# Design review: a minibinder against a Rhodobacterales TfoX-domain protein

A loop phenylalanine, contacted by three binder helices, was the most distinctive residue of the site on the target, a TfoX N-terminal domain-containing protein from Rhodobacterales.

Target sequence: MSIDDSDIAFAVDLFSGLGGLTKRKMFGGMCLYRDGTVFALLSSTGRIYLKTKDPAALYGQETEQFHTMPYWALPEDALDDPETAVGYARAALSLL

Starting 84-residue minibinder: NEEEEGYSPATKRRLRRAFEKLLRIYRARKARGAKYASEEEEEEEERAMEGLSPSQKEFFFMIYIMMEDGYSEAELERAFRRYQ

A model of the two together, with the target as the first chain:
């Protein structure tokens, strides 16, 4: 499985309000950076994860973990609400 | 992230070569103080992934994330050995 241009565009658009976004597609997935710091990834199935050590503190719940890495799936309610998604991303970046 | 499908010796060698290539590029990037791989290095990374299964590419994506998060080479090697 591999992400396509629409998956990439969706994720980039979702976090566009954050500012300072860059991206690098690789190996069927993608890393999202804010000012050169990785804060999110898009897995090969198109699922979005944010970097956090504590998804319960960030999201108020535990979601799916990307393998054994400190990346946890963005809650479903944020996927169609950019303000909520950006809010989670800002909070995650501030806790790093 | 590991699949237990029983890799052949040839597949294990291919995976090791891909891993070693990613490490070499990572070391070169770090040695010159670069935040990002060059276009040439990115193309080299993509060529290293040719012929790998989707699950194998996903494993190397995780390795790349570990590199971006500043994991040591010992940690990367350990993750690779456990994967095989």
């Amino acid at each position: 499985m591999s992400i396509d241009d629409s998956d990439i565009a969706f994720a980039v658009d979702l976090f566009s309000g954050l500012g300072g976004l860059t991206k690098r597609k690789m190996f069927g997935g993608m890393c999202l950076y804010r000012d050169g710091t990785v804060f999110a990834l898009l897995s090969s199935t198109g699922r979005i994860y944010l970097k956090t050590k504590d998804p319960a503190a960030l999201y108020g719940q535990e979601t799916e973990q990307f393998h054994t890495m400190p990346y946890w799936a963005l809650p479903e309610d944020a996927l169609d609400d950019p303000e909520t998604a950006v809010g989670y991303a800002r909070a995650a970046l501030s806790l790093l | 992230n590991e699949e237990e499908e029983g890799y052949s010796p040839a597949t294990k060698r291919r995976l090791r070569r891909a891993f070693e290539k990613l490490l070499r590029i990572y070391r070169a990037r770090k040695a010159r103080g670069a935040k990002y791989a060059s276009e040439e290095e990115e193309e080299e990374e993509e060529r290293a992934m040719e012929g790998l299964s989707p699950s194998q590419k996903e494993f190397f994506f995780m390795i790349y994330i570990m590199m971006e998060d500043g994991y040591s080479e010992a940690e990367l090697e350990r993750a690779f050995r456990r994967y095989q």

That phenylalanine, target F27, lay beside strands bearing nonpolar M26, C31 and L41 and charged R24 and K51. The binder's third helix covered these strands and reached the target loop carrying F66, H67 and M69.

All structures and binding effects were computed, and none was tested experimentally. Each mutant was made from the best design so far, called the baseline.

## 1. K57R+Y64F

For K57R+Y64F, predicted binding held steady, and the baseline stayed. Binder position 57 only grazed target F27 with either side chain. Binder F64 kept the tyrosine's packing against target M26, F27 and C31 and added R24, suggesting that the hydroxyl was dispensable.

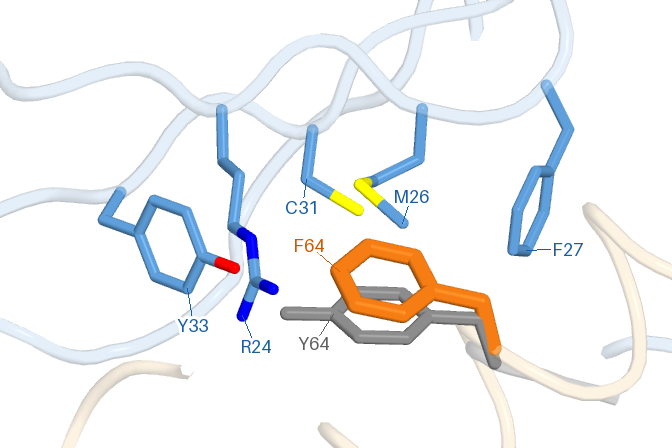
Binder Y64F, old side chain gray and new orange, with target R24, M26, F27, C31 and Y33 in blue. Dashes in these pictures mark polar contacts in a single prediction; the discussion ignores those that don't recur across predictions.

## 2. M62Y+Y71F

Modelled affinity after M62Y+Y71F stood far below the baseline's. Binder Y62 still met target F66, H67 and M69 and added a hydrogen bond to T68, while binder F71 stayed on target M69. Neighbouring contacts shifted, so the ring at 62 may have crowded the target loop, though neither replacement was tested alone.

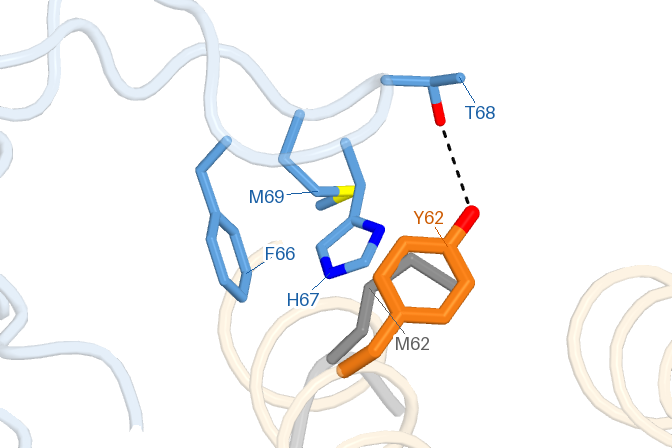
Binder M62Y with target F66, H67, T68 and M69.

## 3. N1L+A37W

Following N1L+A37W, the target was expected to be bound less well than by the baseline. Binder position 1 made no lasting contact either way. Where alanine had brushed target R24, tryptophan made a backbone hydrogen bond to it and packed against R24 and M26. Binder Y36 lost target Y33 and binder F61 lost target M26, perhaps outweighing those gains.

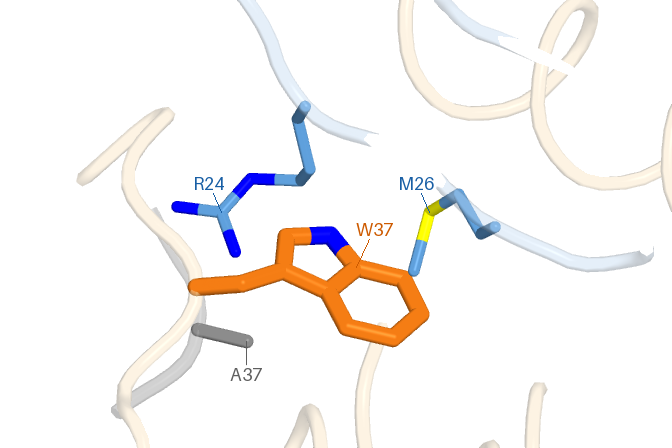
Binder A37W with target R24 and M26.

## 4. E45D+Y71F

For E45D+Y71F, computed binding was lower. The shorter acid in the binder's second helix touched target M26 instead of F27, and binder F71 kept target M69. The salt bridge from binder E42 to target R24 disappeared, a plausible cost.

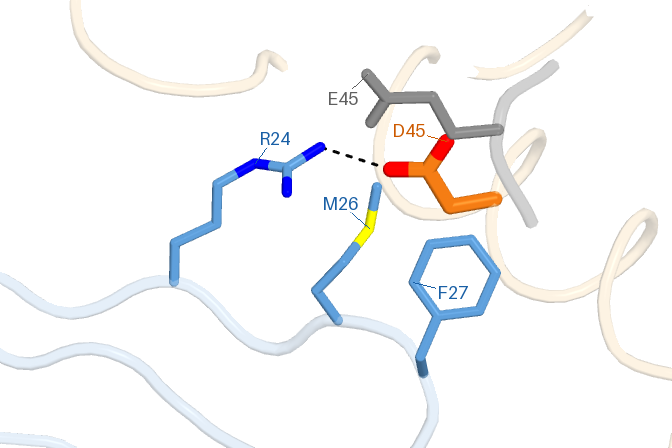
Binder E45D with target R24, M26 and F27.

## 5. Y64F+I65V

Predicted affinity after Y64F+I65V stood level with that of the baseline, which was retained. Binder F64 again added target R24. The smaller binder V65 gave up target C31 but kept L41, M69 and Y71, so valine appeared sufficient for this nonpolar patch.

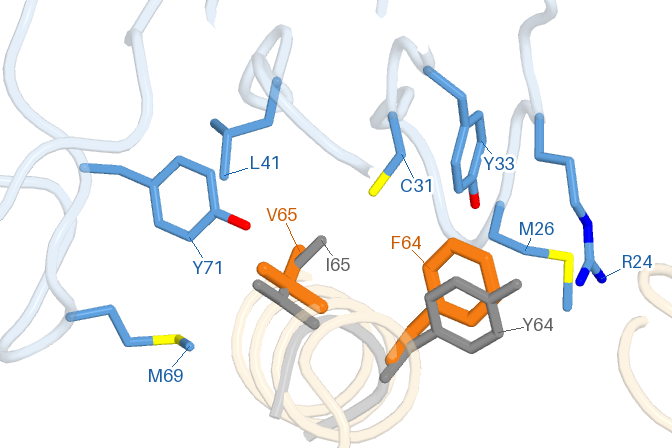
Binder Y64F+I65V with target R24, M26, C31, Y33, L41, M69 and Y71.

## 6. L22F+M66Y

Following L22F+M66Y, the modelled hold on the target was far weaker than the baseline's. Both rings kept their predecessors' partners: target F27 for position 22 in the first helix, and target M69 for position 66 in the third. Binder I65 lost target C31 and binder Y71 lost target M69, hinting that added bulk displaced neighbours.

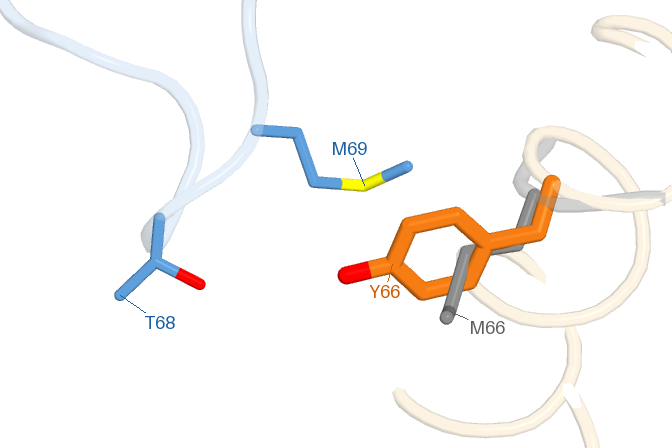
Binder M66Y with target T68 and M69.

## 7. Y36E+M62L

For Y36E+M62L, predicted binding fell. Binder loop residue Y36 had rested on target R24 and Y33, whereas glutamate found no stable partner despite complementing arginine's charge. Branched binder L62 kept target H67 and M69 but lost F66. Either loss of packing could have mattered.

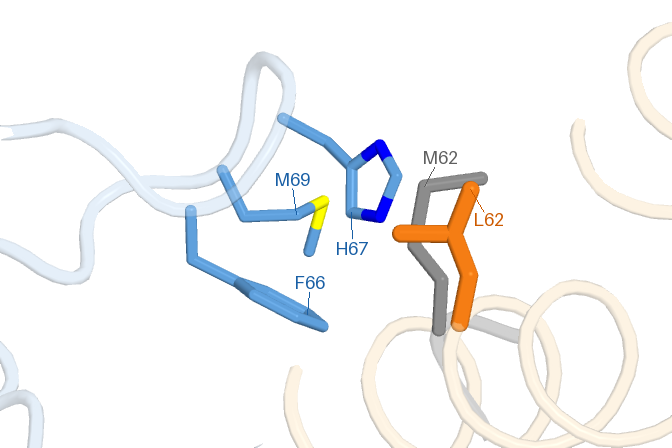
Binder M62L with target F66, H67 and M69.

## 8. E42N+Y64P

Computed affinity after E42N+Y64P stood far below the baseline's, and the binder could not be placed reliably. The replacements removed the charge that paired with target R24 and the ring that covered M26, F27 and C31. Proline, lacking a backbone amide hydrogen, probably also disrupted the third helix.

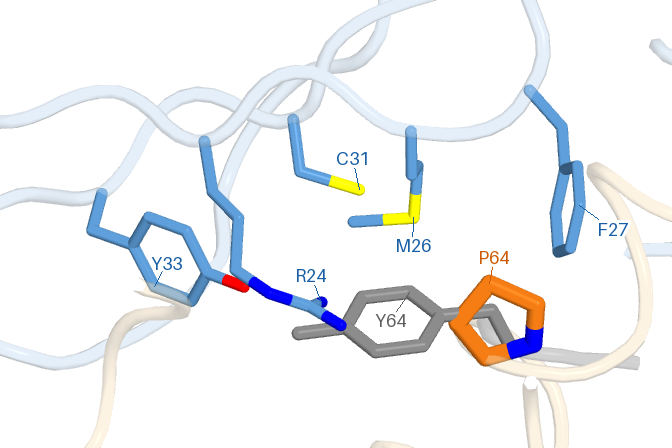
Binder Y64P with target R24, M26, F27, C31 and Y33.

## 9. Y64I+I65F

Following Y64I+I65F, the target was predicted to be bound far more weakly than by the baseline. No dependable bound structure emerged to show new contacts. Exchanging aromatic and branched shapes may have uncovered target M26 and F27 while overfilling the space near L41.

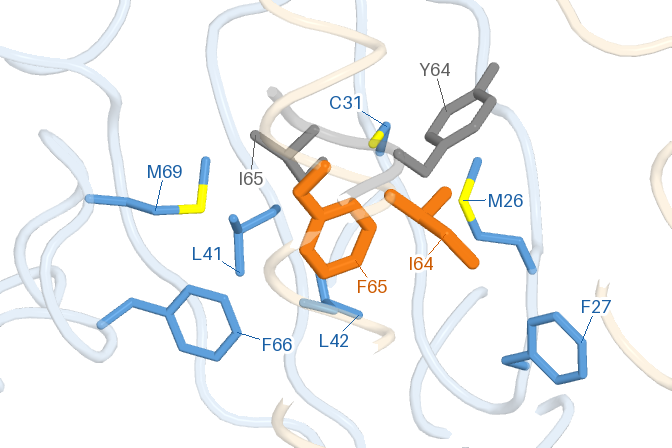
Binder Y64I+I65F with target M26, F27, C31, L41, L42, F66 and M69.

## 10. Y36H+I65V

For Y36H+I65V, predicted binding was higher, and this mutant became the baseline. Binder H36 preserved ring packing against target R24 and Y33 and added a hydrogen bond to R24. Binder V65 kept target L41 and Y71 but lost C31 and M69. Binder E42 and E46 gained target M26, and E46 also reached F27. Since I65V had appeared in a neutral pair, histidine seemed the likelier contributor, though it was not isolated.

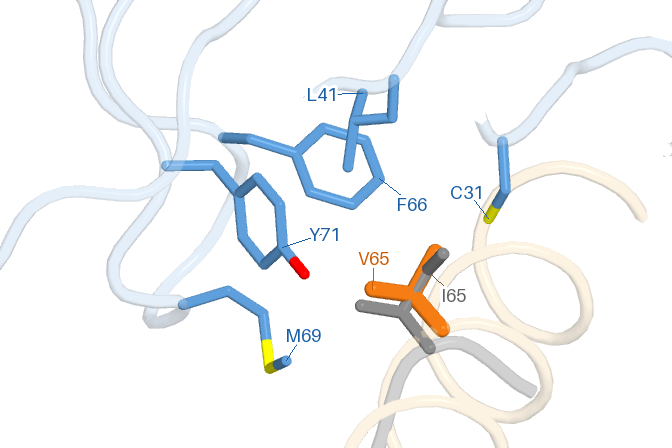
Binder I65V with target C31, L41, F66, M69 and Y71.

## 11. L22I+H36Y

Modelled affinity after L22I+H36Y stood below the new baseline's. Binder I22 still met target F27. The restored tyrosine lay against target R24 without histidine's hydrogen bond or Y33 contact, and binder E46 lost a hydrogen bond to the target F27 backbone. This fitted a preference for histidine, although isoleucine could have contributed.

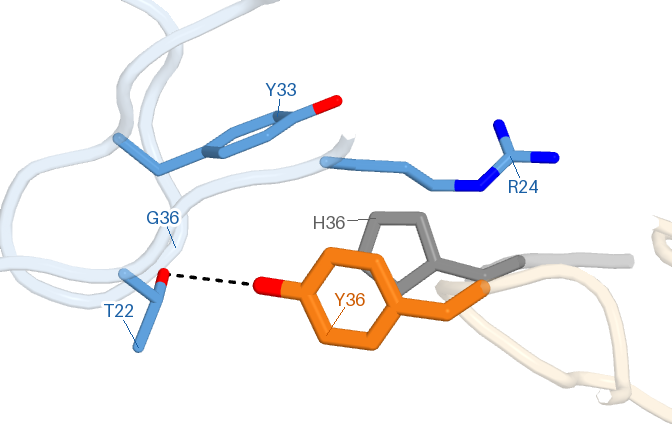
Binder H36Y with target T22, R24, Y33 and G36.

## 12. H36D+F60I

Following H36D+F60I, the expected grip on the target was far weaker than the baseline's. Binder I60 stayed on target F27, but binder D36 only skimmed target K23 and R24. Target R24 also lost its salt bridge with binder E42 and sat near the like-charged binder R29. As with glutamate, an acid at 36 seemed a poor substitute for a ring.

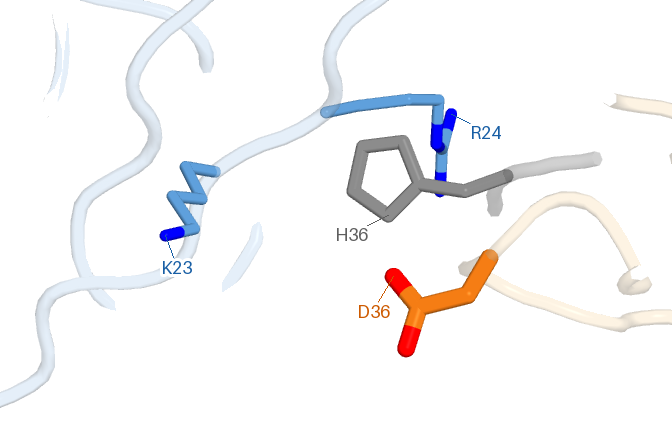
Binder H36D with target K23 and R24, the old binder overlaid on the new pose.

## 13. M49F+F61N

For M49F+F61N, computed binding dropped sharply. Binder position 49 remained against target F27. Binder F61 had nestled among target G29, M30, C31, L41, L42 and F66, whereas small, polar asparagine made only glancing contacts. Emptying that hydrophobic pocket was the likelier cause.

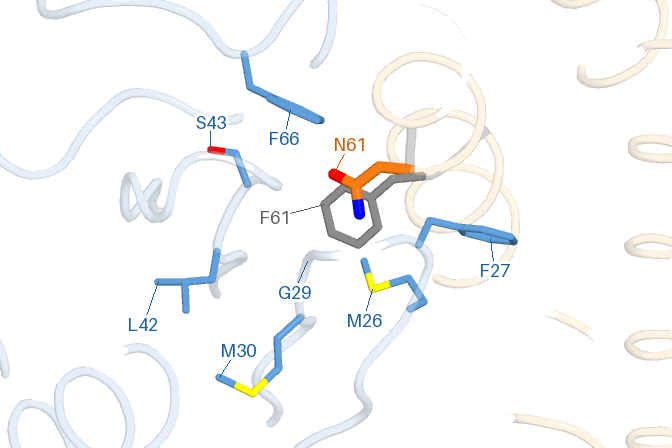
Binder F61N with target M26, F27, G29, M30, L42, S43 and F66.

## 14. E45M+E77R

Predicted affinity after E45M+E77R stood above the baseline's, and both replacements were carried forward. Binder M45 packed against target M26 as well as F27, glutamate's only partner; a flexible nonpolar chain plausibly suited this hydrophobic pair. Position 77, in the binder's fourth helix, had no persistent target contact before or after.

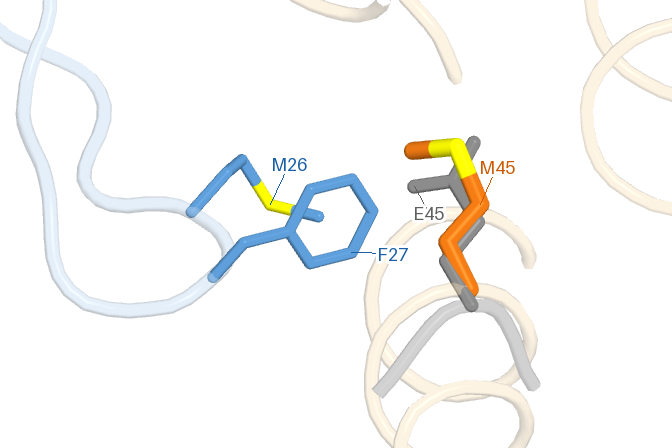
Binder E45M with target M26 and F27.

## 15. E58V+M62F

Following E58V+M62F, the target was modelled as far less tightly bound than by the baseline. Valine could not make binder E58's hydrogen bonds to target S44 and H67. Binder F62 retained target F66, H67 and M69. The lost bonds, a bulky ring at 62, or both could explain the decline.

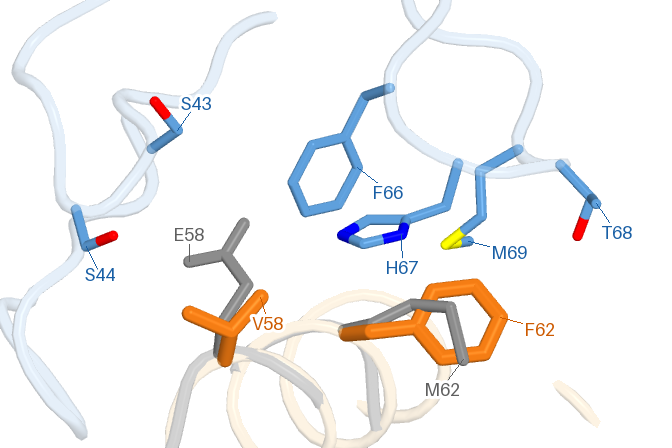
Binder E58V+M62F with target S43, S44, F66, H67, T68 and M69.

## 16. S38T+M45E

For S38T+M45E, expected binding was lower. Binder loop position 38 had no steady partner either way. Binder E45 still touched target M26 and F27, but binder E46 lost target M26 and binder V65 lost target M69. The reversal supported a preference for methionine over an acid at 45, without isolating it.

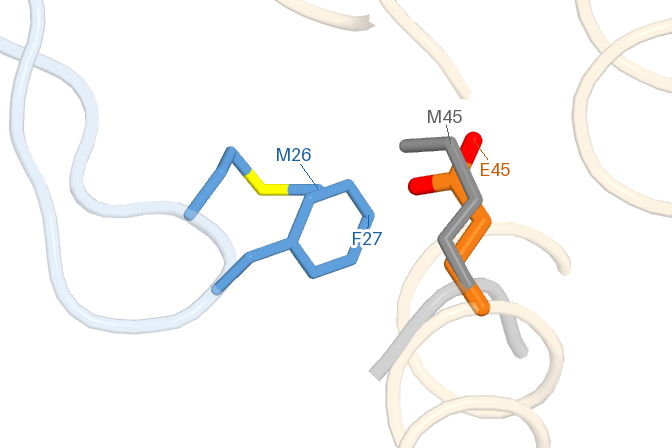
Binder M45E with target M26 and F27.

## 17. E42R+F60Y

Computed affinity after E42R+F60Y stood below the baseline's. Binder Y60 stayed on target F27. Binder R42 kept target M26 and hydrogen-bonded to the K25 backbone, but put a positive charge beside R24 where a salt bridge had been. Repulsion probably outweighed the new bond.

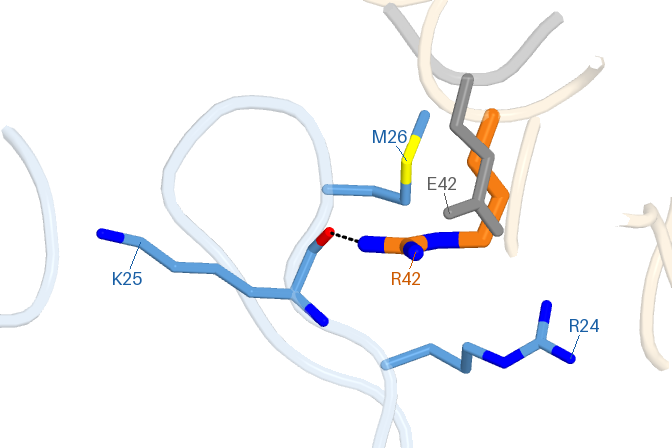
Binder E42R with target R24, K25 and M26.

## The final design and the target's preferences

The best design was mutant 14, carrying Y36H+E45M+I65V+E77R. It was predicted to bind far better than the start, with a confidently modelled interface.

Final sequence: NEEEEGYSPATKRRLRRAFEKLLRIYRARKARGAKHASEEEEEEMERAMEGLSPSQKEFFFMIYVMMEDGYSEAELRRAFRRYQ

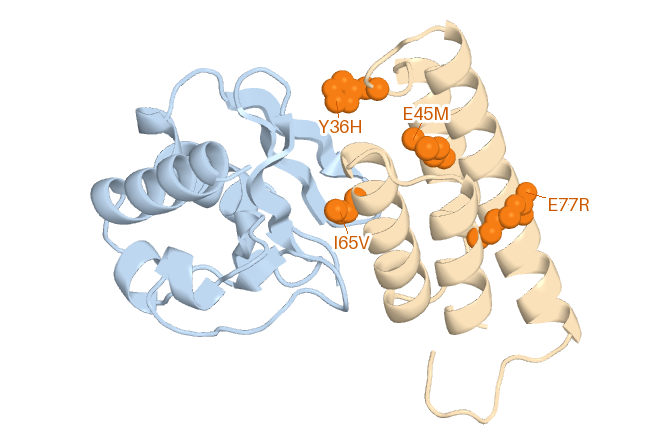
The final complex, target pale blue and binder pale orange, with side chains changed from the start as orange spheres.

The predictions favored a hydrophobic centre on the binder's third helix: F61 in the pocket around target C31 and L41, tyrosine or phenylalanine at 64, valine or isoleucine at 65, and flexible methionines at 62 and 66 against target M69. Binder L22, M45, E46, M49 and F60 surrounded target F27, with methionine apparently preferable at 45.

Around that centre, the favored design paired binder H36 and E42 with target R24, and binder E58 with target S44 and H67. It also linked binder E68 to target Y33 and binder D69 to target K51 and Y71, though neither binder position was varied.

Because replacements came in pairs, individual preferences remained inferences. The predictions disfavored binders with acids at 36 or 45, positive charge at 42, valine at 58, a small polar residue at 61, proline or isoleucine at 64, or new rings at 22, 62, 65 or 66.